User: I have two sequences to start from, a target and a nanobody meant to bind it.
Target, a NIPSNAP family protein from an Acidobacteriota bacterium: MVLLKISYHLRAHHVAEYDRVFAERTLPLIREHGFRFWGIWRTIVGDAQEYLELWEFDSIVDFDESWKRLMADPRLKSIFEITGPMVENENLSLFEPSLPGETVISMRRE
Starting nanobody: QVQLVESGGGLVQPGRSLRLSCAASGYTISNSDMAWYRQAPGKQRELVASIFNPEYKSYADSVKGRFTISRDNGKNTVYLQMNSLKPEDTAVYYCNVPFGSYWGQGTQVTVSS

The two are predicted to dock like this:
Amino acid sequence: MVLLKISYHLRAHHVAEYDRVFAERTLPLIREHGFRFWGIWRTIVGDAQEYLELWEFDSIVDFDESWKRLMADPRLKSIFEITGPMVENENLSLFEPSLPGETVISMRRE
Amino acid sequence: QVQLVESGGGLVQPGRSLRLSCAASGYTISNSDMAWYRQAPGKQRELVASIFNPEYKSYADSVKGRFTISRDNGKNTVYLQMNSLKPEDTAVYYCNVPFGSYWGQGTQVTVSS
């Protein structure tokens, strides 16, 4: 199992619009390419305006294949033209379980 | 203000090597993911290589084993080492920050006898 963390800061006054575009356009598109969504969070204590996204893959190879498919999808470009100006300080990181036997795989739903 | 500047392109014979550089300013590469794209005349821009924080590297199948992406955090620069060049590698090469809209102006690579 591999976890993709995406973090960034949202420029002021964009929260409602960003969340709407993410829910309606960004999330469905990314899911089509094999990204399993764990959630999207905003800071309530900490670095102001920070967003955290978590996505799951079966392996680093599955991540690599899914990433390539997503980056080739022309619909992603049109979404980023809307959301790109709203965000800054984007970082991506890949994680594997440090304690595999204690890692919860509870994001599967019907 | 983010600025990405590609360099190192040129005309080379098949089988030779080139090293492309992408120098960033207004942006710290050590904390970010970077990519190289290329666009041949009349074709769509295609992803060539990506480097993810800290050191995961991904390559298009057409360049795997011949191209290597790397970075030098001290110089805030990303490189593309291109070995065993083929005429099919002829394109303008661009560096880019994934998920961002920051692009360089490109550097021409021409592989021809």
């Amino acid at each position: 199992m591999v976890l993709l963390k995406i973090s960034y800061h949202l420029r002021a006054h964009h929260v409602a619009e960003y969340d709407r575009v993410f829910a309606e356009r960004t999330l469905p598109l990314i899911r089509e390419h094999g990204f399993r969504f764990w959630g999207i969070w905003r800071t309530i204590v900490g670095d102001a305006q920070e967003y955290l996204e978590l996505w799951e893959f079966d392996s680093i190879v599955d991540f690599d294949e899914s990433w390539k498919r997503l980056m080739a999808d022309p619909r992603l470009k049109s979404i980023f033209e809307i959301t790109g100006p709203m965000v800054e300080n984007e970082n991506l990181s890949l994680f594997e379980p440090s304690l595999p036997g204690e890692t919860v795989i509870s994001m599967r739903r019907e | 203000q983010v600025q990405l500047v590609e360099s190192g392109g040129g005309l080379v014979q098949p089988g030779r090597s080139l090293r492309l550089s992408c120098a960033a300013s207004g942006y710290t590469i050590s904390n970010s993911d970077m990519a190289w794209y290329r666009q041949a005349p009349g074709k769509q821009r295609e992803l060539v290589a990506s480097i993810f924080n800290p050191e995961y590297k991904s390559y298009a199948d057409s360049v795997k084993g011949r191209f290597t992406i790397s970075r030098d955090n001290g110089k805030n620069t990303v490189y593309l080492q291109m070995n065993s060049l083929k005429p099919e590698d002829t394109a303008v090469y661009y560096c880019n920050v994934p998920f961002g809209s920051y692009w360089g102006q490109g550097t021409q690579v021409t592989v021809s006898s």
Where on the target does the binder sit?

Model: On a patch made of a helix, a strand and a loop. The helix offers I60, F63, D64, W67, K68 and M71; the strand offers N91, L92 and L94; the loop offers V87, E88, N89 and E90, with F80 and G84 nearby. It is greasy in the middle, with acidic residues around it and lysines K68 and K77 at the helix ends of the site. Numbers run straight along each chain, not by an antibody scheme. Every pose and ranking here comes from a computer model, and no experiment has tested any of it.

User: Step 1 starts from that nanobody as the reference. In CDR2, S58 hydrogen-bonds to target D64. In CDR3, P98 packs on W67, and F99 lies against I6, W67, L70, M71, F80, E90 and L92. Claim: the S58D, P98R, F99Y variant and the reference are predicted to bind about equally. True or false?

Model: False; the variant is predicted to bind far worse, so the reference stays. The model finds no dependable placement for the three new residues. D58 would bring a negative charge up to D64, which may be part of the trouble, but the replacements come together and can't be separated.

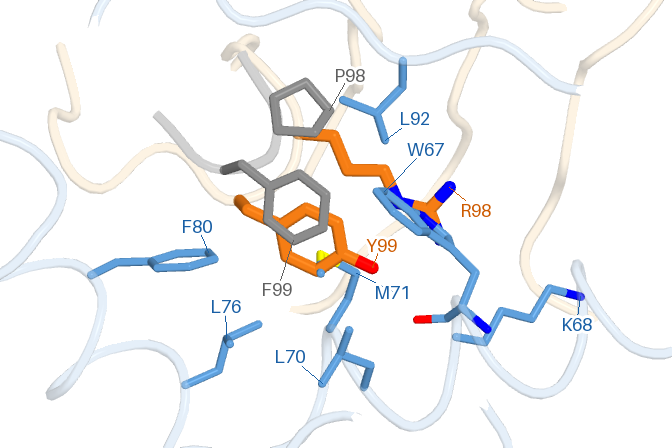
S58D, P98R and F99Y, with F99Y and P98R in close-up near W67, M71, F80 and L92: old side chains gray, new ones orange, target residues blue. Only one of the repeated predictions is pictured each time, with dashes for its possible hydrogen bonds; the text follows the consensus of the predictions, so the two can differ.

User: Step 2 is Y56H, in CDR2. Y56 packs on target I60, F63, D64 and L94. Is it true, as my colleague thinks, that this variant is predicted to bind more poorly than the reference?

Model: Yes, your colleague is right, and the predicted drop is large. The reference is unchanged. H56 has no reliable position in the model. Histidine's ring is smaller and more polar than tyrosine's, so it probably covers I60, F63 and L94 less well.

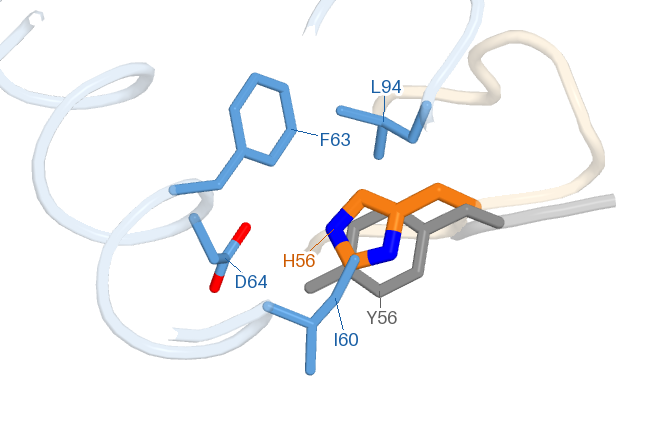
Y56H beside target residues I60, F63, D64 and L94.

User: Step 3 combines S58I with two CDR3 replacements, G100K and S101N. S58 bonds to D64, G100 only grazes E90, and S101 has no lasting contact. Would it be possible to tell me how predicted binding shifts, if at all?

Model: It shifts upward, and all three replacements join the reference. I58 packs on F63, D64, W67 and K68. The K100 side chain hydrogen-bonds to the backbone of G84 and V87, despite having R11 nearby, and N101 packs on F80 and E81. Binder D33 loses its contacts with L92, while Y37 gains a bond to the backbone of M71. The likely gain is more greasy contact at 58 and new polar contact at 100, though the credit is shared.

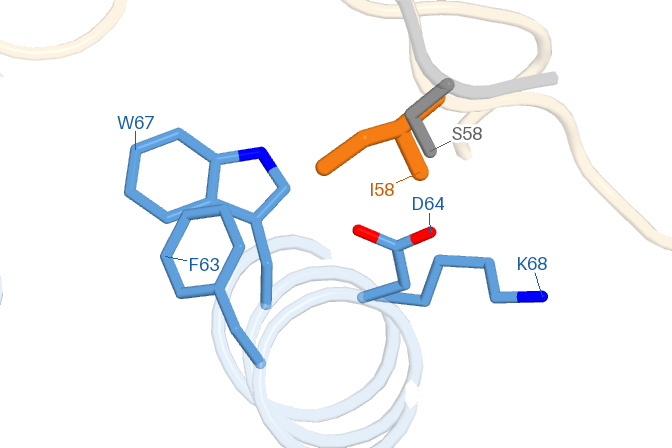
S58I against target residues F63, D64, W67 and K68.

User: Step 4 is M34V in CDR1, plus P98V and F99I in CDR3. M34 has no steady contact with the target, P98 now just brushes M71 and F80, and F99 packs on W67, F80, E90 and L92. Say whether this hurts or helps predicted binding.

Model: It helps, and the three replacements are carried forward. V98 packs on W67 and M71. I99 keeps E90 and L92 but gives up W67 and F80, and V34 still touches nothing steadily. V98 may fill the space by W67 better, but the contacts don't show which replacement matters most.

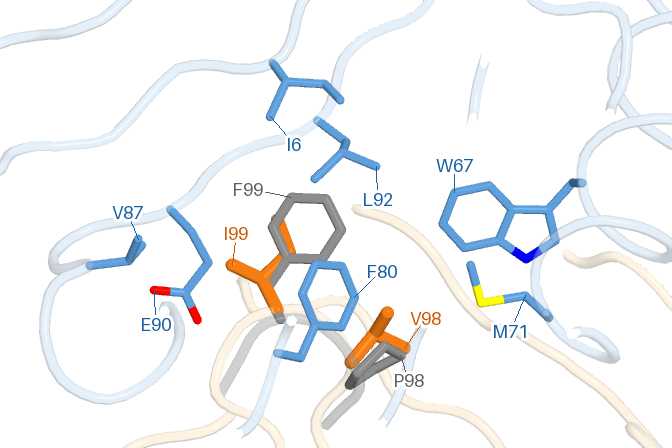
F99I and P98V near target residues W67, M71, F80, E90 and L92.

User: Step 5 is I58M alone. I58 packs on F63, D64, W67 and K68. Claim: this variant and the reference are predicted to bind about equally. True or false?

Model: False; the variant is predicted to bind far worse, and I58 stays. M58 still packs on F63, D64 and W67 but loses K68. Elsewhere, Y56 stops packing on D64 and N101 on E81. Methionine is longer and unbranched, so it may fit this spot less snugly, yet the lost contacts look small beside so large a drop.

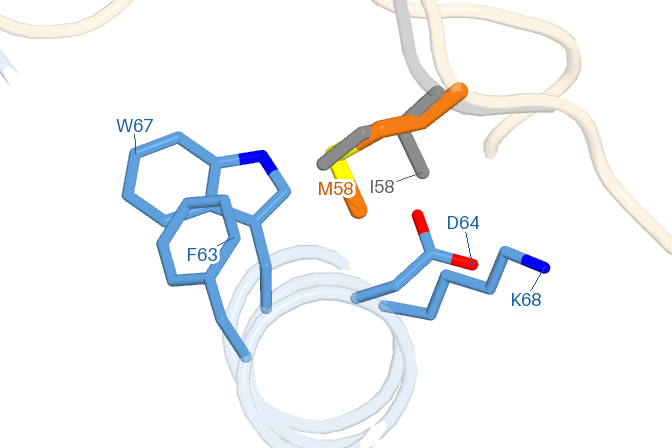
I58M against target residues F63, D64, W67 and K68.

User: Step 6 makes three CDR2 replacements: S50G, Y56F and I58K. S50 hydrogen-bonds to W67, Y56 packs on I60 and D64 and bonds to D64, and I58 packs as before. Is it true, as my colleague thinks, that the variant is predicted to bind more poorly than the reference?

Model: Yes, and by a wide margin; the reference stands. None of the new residues is placed with confidence. G50 and F56 both lack the hydroxyl of the residue they replace, and K58 would put a positive charge near K68. Any of these could contribute, and this step can't say which does.

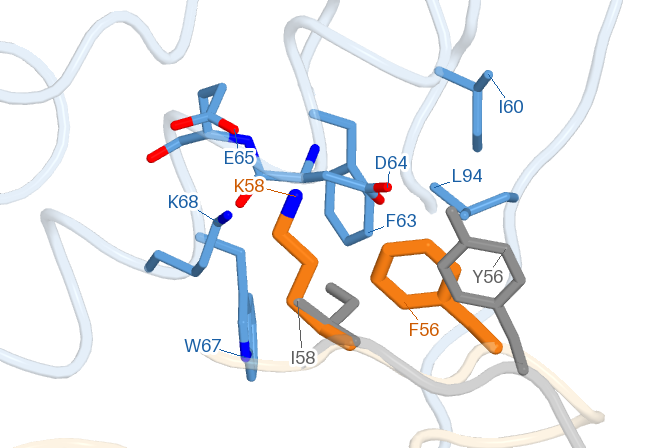
I58K and Y56F near target residues I60, F63, D64, W67 and K68.

User: Step 7 is K100D, in CDR3. The K100 side chain bonds to the backbone of G84 and V87, and it packs on E90. How does predicted binding shift, if at all?

Model: It shifts sharply downward, so K100 stays. D100 packs on E88 and E90 and bonds to the backbone of N89, but Y27 loses its hydrogen bond to E90. The likely reason is charge: aspartate is negative, and so are E88 and E90.

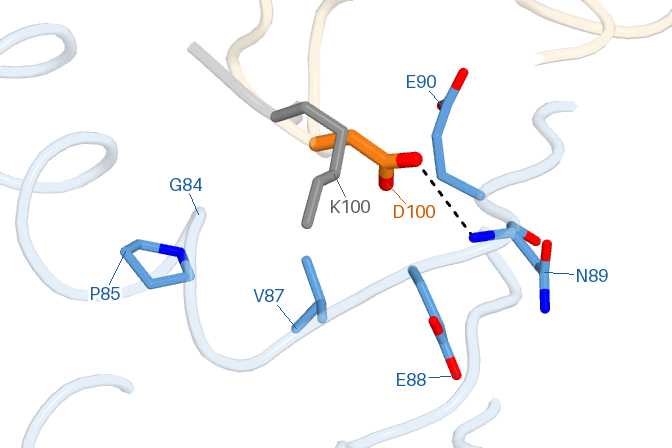
K100D near target residues G84, V87, E88, N89 and E90.

User: Step 8 is Y56D. Y56 packs on I60 and D64 and hydrogen-bonds to D64. Say whether it hurts or helps predicted binding.

Model: It hurts, badly, and Y56 is kept. D56 has no trustworthy position. The replacement removes an aromatic ring and sets a negative charge near D64, which probably repels it.

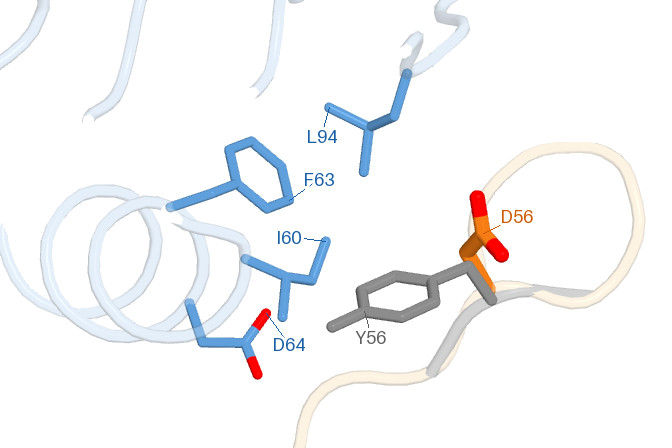
Y56D beside target residues I60, F63, D64 and L94.

User: Step 9 is K100Y. K100 still bonds to the backbone of G84 and V87 and packs on E90. Claim: this variant and the reference are predicted to bind about equally. True or false?

Model: False; predicted binding is far worse, and the reference keeps K100. The model can't place Y100 reliably. Tyrosine is bulkier and has no positive charge to offer this acidic loop, which may be why it fails to stand in for lysine.

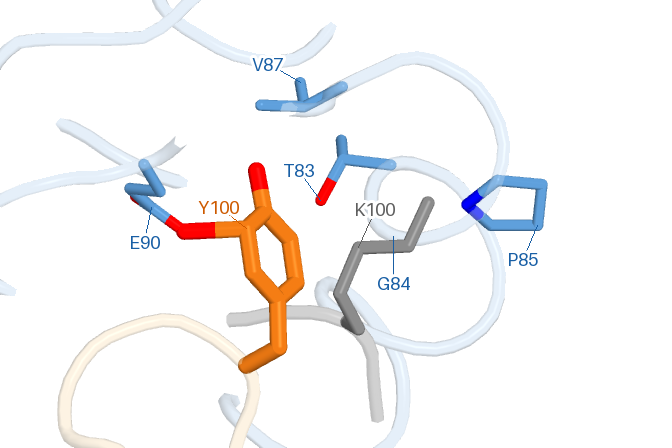
K100Y near target residues G84, V87 and E90.

User: Step 10 is S50R and Y56H in CDR2 with V97Y in CDR3. S50 bonds to W67, Y56 packs on I60 and bonds to D64, and V97 merely skims E90. Is it true, as my colleague thinks, that the variant is predicted to bind more poorly than the reference?

Model: Yes, much more poorly, and nothing is carried forward. All three new residues lack a confident placement. R50 and Y97 are far larger than the residues they replace, so crowding is possible. Y56H also did badly alone in step 2, on an earlier reference, but the shares can't be divided here.

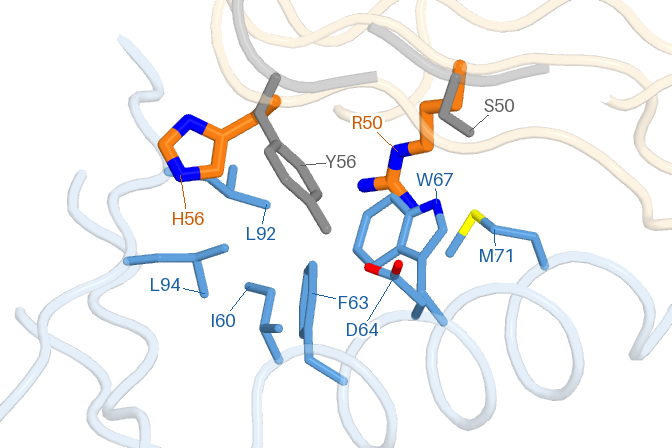
Y56H and S50R near target residues I60, F63, D64, W67 and L92.

User: Step 11 is V98Y, in CDR3. V98 packs on W67 and M71. How does predicted binding shift, if at all?

Model: It shifts far downward, and V98 stays. Y98 finds no settled position. Since this is a single replacement, the loss belongs to it, and size is the likely cause: tyrosine is much bigger than valine.

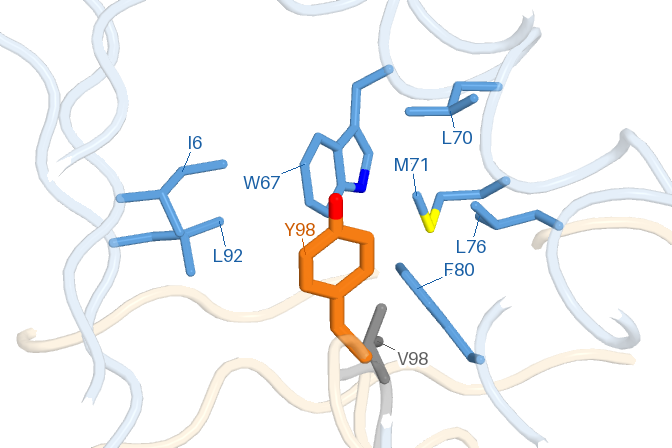
V98Y near target residues W67, L70, M71, F80 and L92.

User: Step 12 is Y27F and N31F, both in CDR1. Y27 hydrogen-bonds to E90, and N31 lightly touches the same residue. Say whether this hurts or helps predicted binding.

Model: It hurts, plainly though not drastically, so the reference is unchanged. F27 has no steady contact, and F31 only grazes E90 and N91. Phenylalanine has no hydroxyl, so the loss of the bond from 27 to E90 is a likely factor.

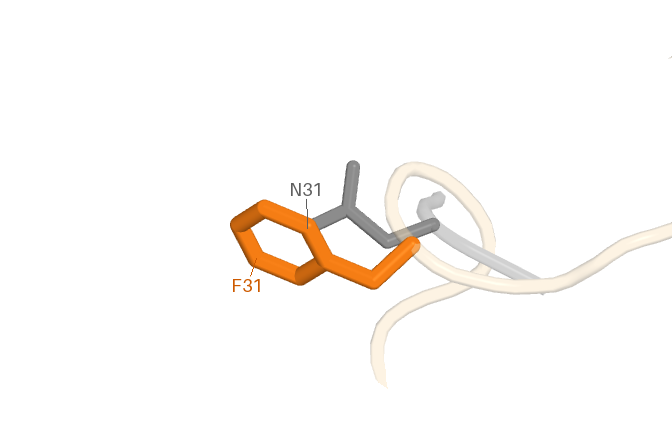
N31F, with no target residue close enough to be drawn.

User: Step 13 is Y27M, I99T and K100R. Y27 bonds to E90, I99 packs on E90 and L92, and K100 bonds to the backbone of G84 and V87. Claim: this variant and the reference are predicted to bind about equally. True or false?

Model: False; the variant is predicted to bind worse, and none of it is kept. M27 touches nothing steadily. T99 packs on F80 and E90 and bonds to E90, but leaves L92. R100 stays positive and bonds to the backbone of V87, but no longer to G84. Lost contacts at all three positions may add up.

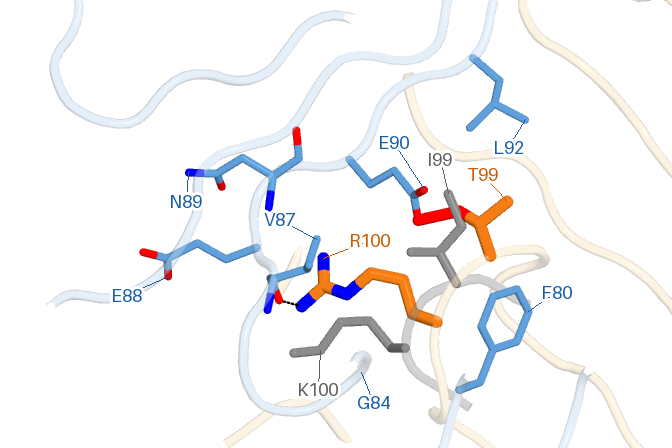
K100R and I99T near target residues F80, G84, V87, E88, E90 and L92.

User: Step 14 is D33A, in CDR1. D33 packs on L92. Is it true, as my colleague thinks, that the variant is predicted to bind more poorly than the reference?

Model: No, it is predicted to bind better, and A33 joins the reference. A33 packs on both W67 and L92. Nearby, Y27 adds a bond to the backbone of N89 and packs on E90, and N31 packs on N91. A small, uncharged side chain probably suits this greasy spot better than aspartate.

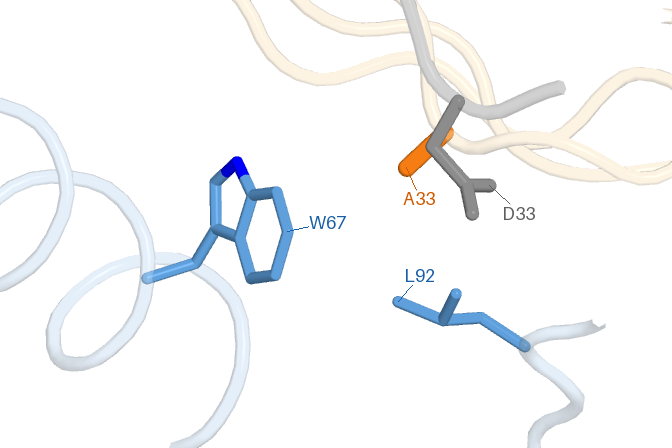
D33A beside target residues W67 and L92.

User: Step 15 is F52V and E55D, both in CDR2. F52 packs on F63, W67 and L92, while E55 has no steady contact. How does predicted binding shift, if at all?

Model: It shifts upward, and both replacements are carried forward. V52 keeps W67 and L92 but drops F63, and D55 still touches nothing steadily. Elsewhere, S32 now packs on E90, and Y37 bonds to and packs on K77. The smaller valine may let the neighbors settle, but the contacts don't prove it.

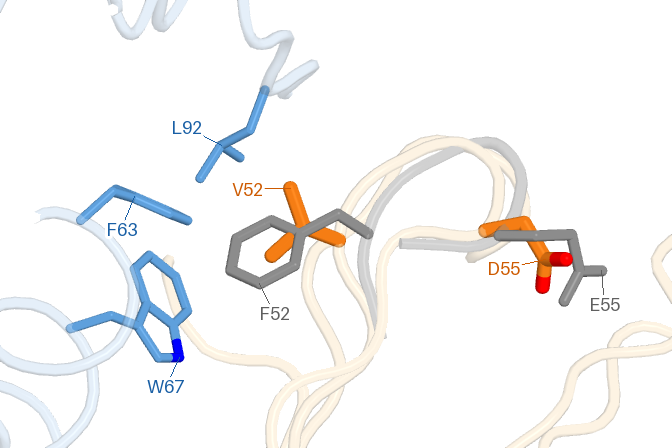
F52V and E55D, near target residues F63, W67 and L92.

User: Step 16 is Y27W, Y59R and I99R. Y27 bonds to E90 and to the backbone of N89, Y59 bonds to K68 through its own backbone, and I99 packs on V87, E90 and L92. Say whether this hurts or helps predicted binding.

Model: It hurts, by a plain margin, and the reference holds. R99 gains a lot: salt bridges with E53 and E90, a bond to Y18, and packing on Y8 and F80. But W27 only brushes E88, R59 only brushes K68, and S32 loses E90. R59 and K68 are both positive, which may count against the variant.

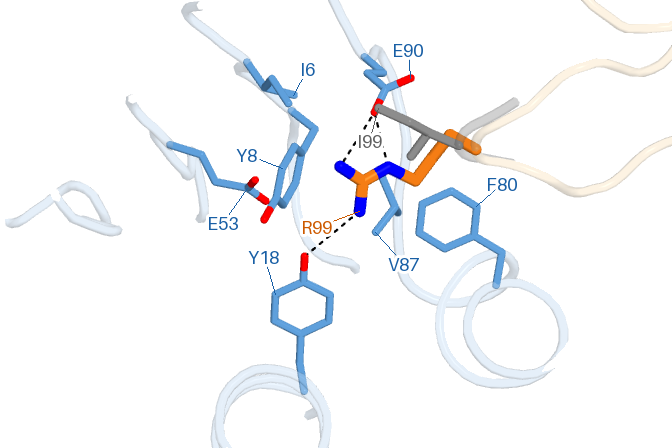
I99R near target residues Y8, Y18, E53, F80, V87 and E90.

User: Step 17 is S32Y in CDR1 with Y56K and I58N in CDR2. S32 bonds to and packs on E90, Y56 packs on I60, F63, D64 and L94 and bonds to D64, and I58 packs on F63, D64, W67 and K68. Claim: this variant and the reference are predicted to bind about equally. True or false?

Model: False; predicted binding is far worse, and the reference stays. No new residue is placed reliably. K56 and N58 swap an aromatic and a greasy side chain for polar ones against F63, a probable cause, though S32Y can't be excluded.

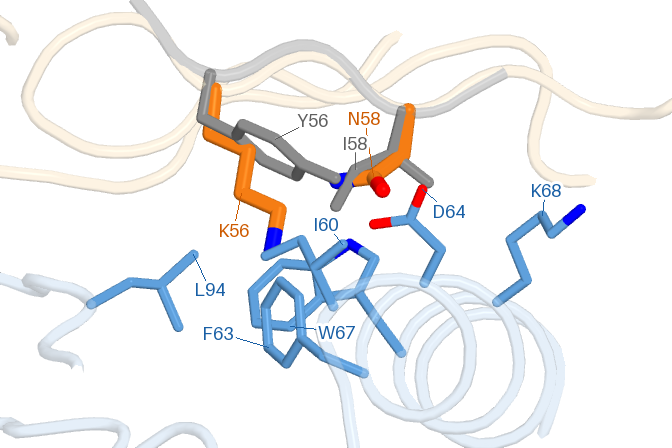
Y56K and I58N near target residues I60, F63, D64, W67, K68 and L94.

User: Step 18 is Y27F, N31D and Y56F. Y27 bonds to E90 and to the backbone of N89, N31 packs on N91, and Y56 packs and bonds as in step 17. Is it true, as my colleague thinks, that the variant is predicted to bind more poorly than the reference?

Model: Yes, plainly more poorly, so nothing changes. F27 has no steady contact. F56 keeps I60, F63 and L94 but loses D64. D31 gains a bond to N91, and K100 a salt bridge with E90. Both phenylalanines lack tyrosine's hydroxyl, which probably outweighs those gains.

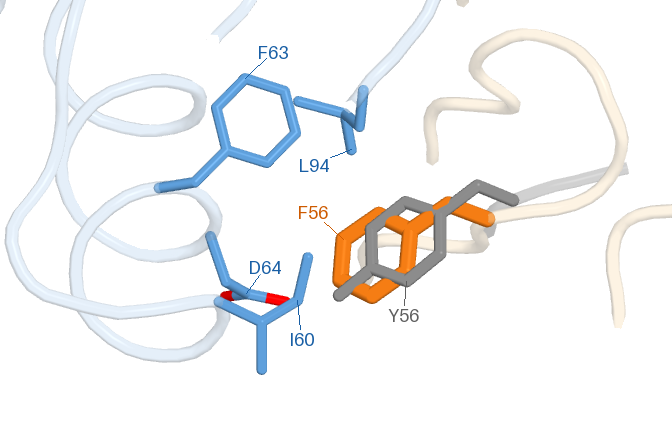
Y56F beside target residues I60, F63, D64 and L94.

User: Which design is best overall, then?

Model: The one standing after step 15, predicted to bind far better than the start. It carries D33A, M34V, F52V, E55D, S58I, P98V, F99I, G100K and S101N.
Final nanobody: QVQLVESGGGLVQPGRSLRLSCAASGYTISNSAVAWYRQAPGKQRELVASIVNPDYKIYADSVKGRFTISRDNGKNTVYLQMNSLKPEDTAVYYCNVVIKNYWGQGTQVTVSS

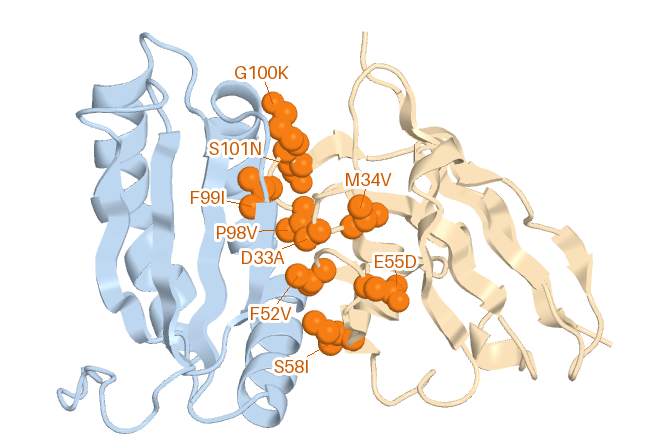
The whole final complex, target pale blue and binder pale orange, with the side chains that differ from the start as orange spheres.

User: What does this target want from a binder?

Model: The predictions favor a greasy center with a few well-placed polar contacts. At 56 they favor tyrosine, whose ring covers I60, F63 and L94 while its hydrogen bond reaches D64; histidine and aspartate each fail alone, and phenylalanine and lysine appear only in losing groups. At 58 they favor isoleucine over F63 and W67. Methionine alone does far worse, and the groups with aspartate, lysine or asparagine there also lose.

At 98, compact valine is favored by W67, M71 and F80, and tyrosine alone is strongly disfavored. At 33, small, uncharged alanine beats aspartate. Valine at 52 and isoleucine at 99 sit in the best design, but each arrived in company, so their own shares are uncertain.

Near the acidic loop, lysine at 100 is favored: aspartate and tyrosine each do far worse alone, and arginine appears only in a losing group. Tyrosine at 27 looks useful for its bond to E90, since every group that replaces it loses both that bond and rank, though never as a lone change.

What the predictions advise against is negative charge facing D64 or E88 and E90, bulk at 98, and polar side chains in place of I58. They also warn against counting contacts: step 16 gains salt bridges and still ranks lower.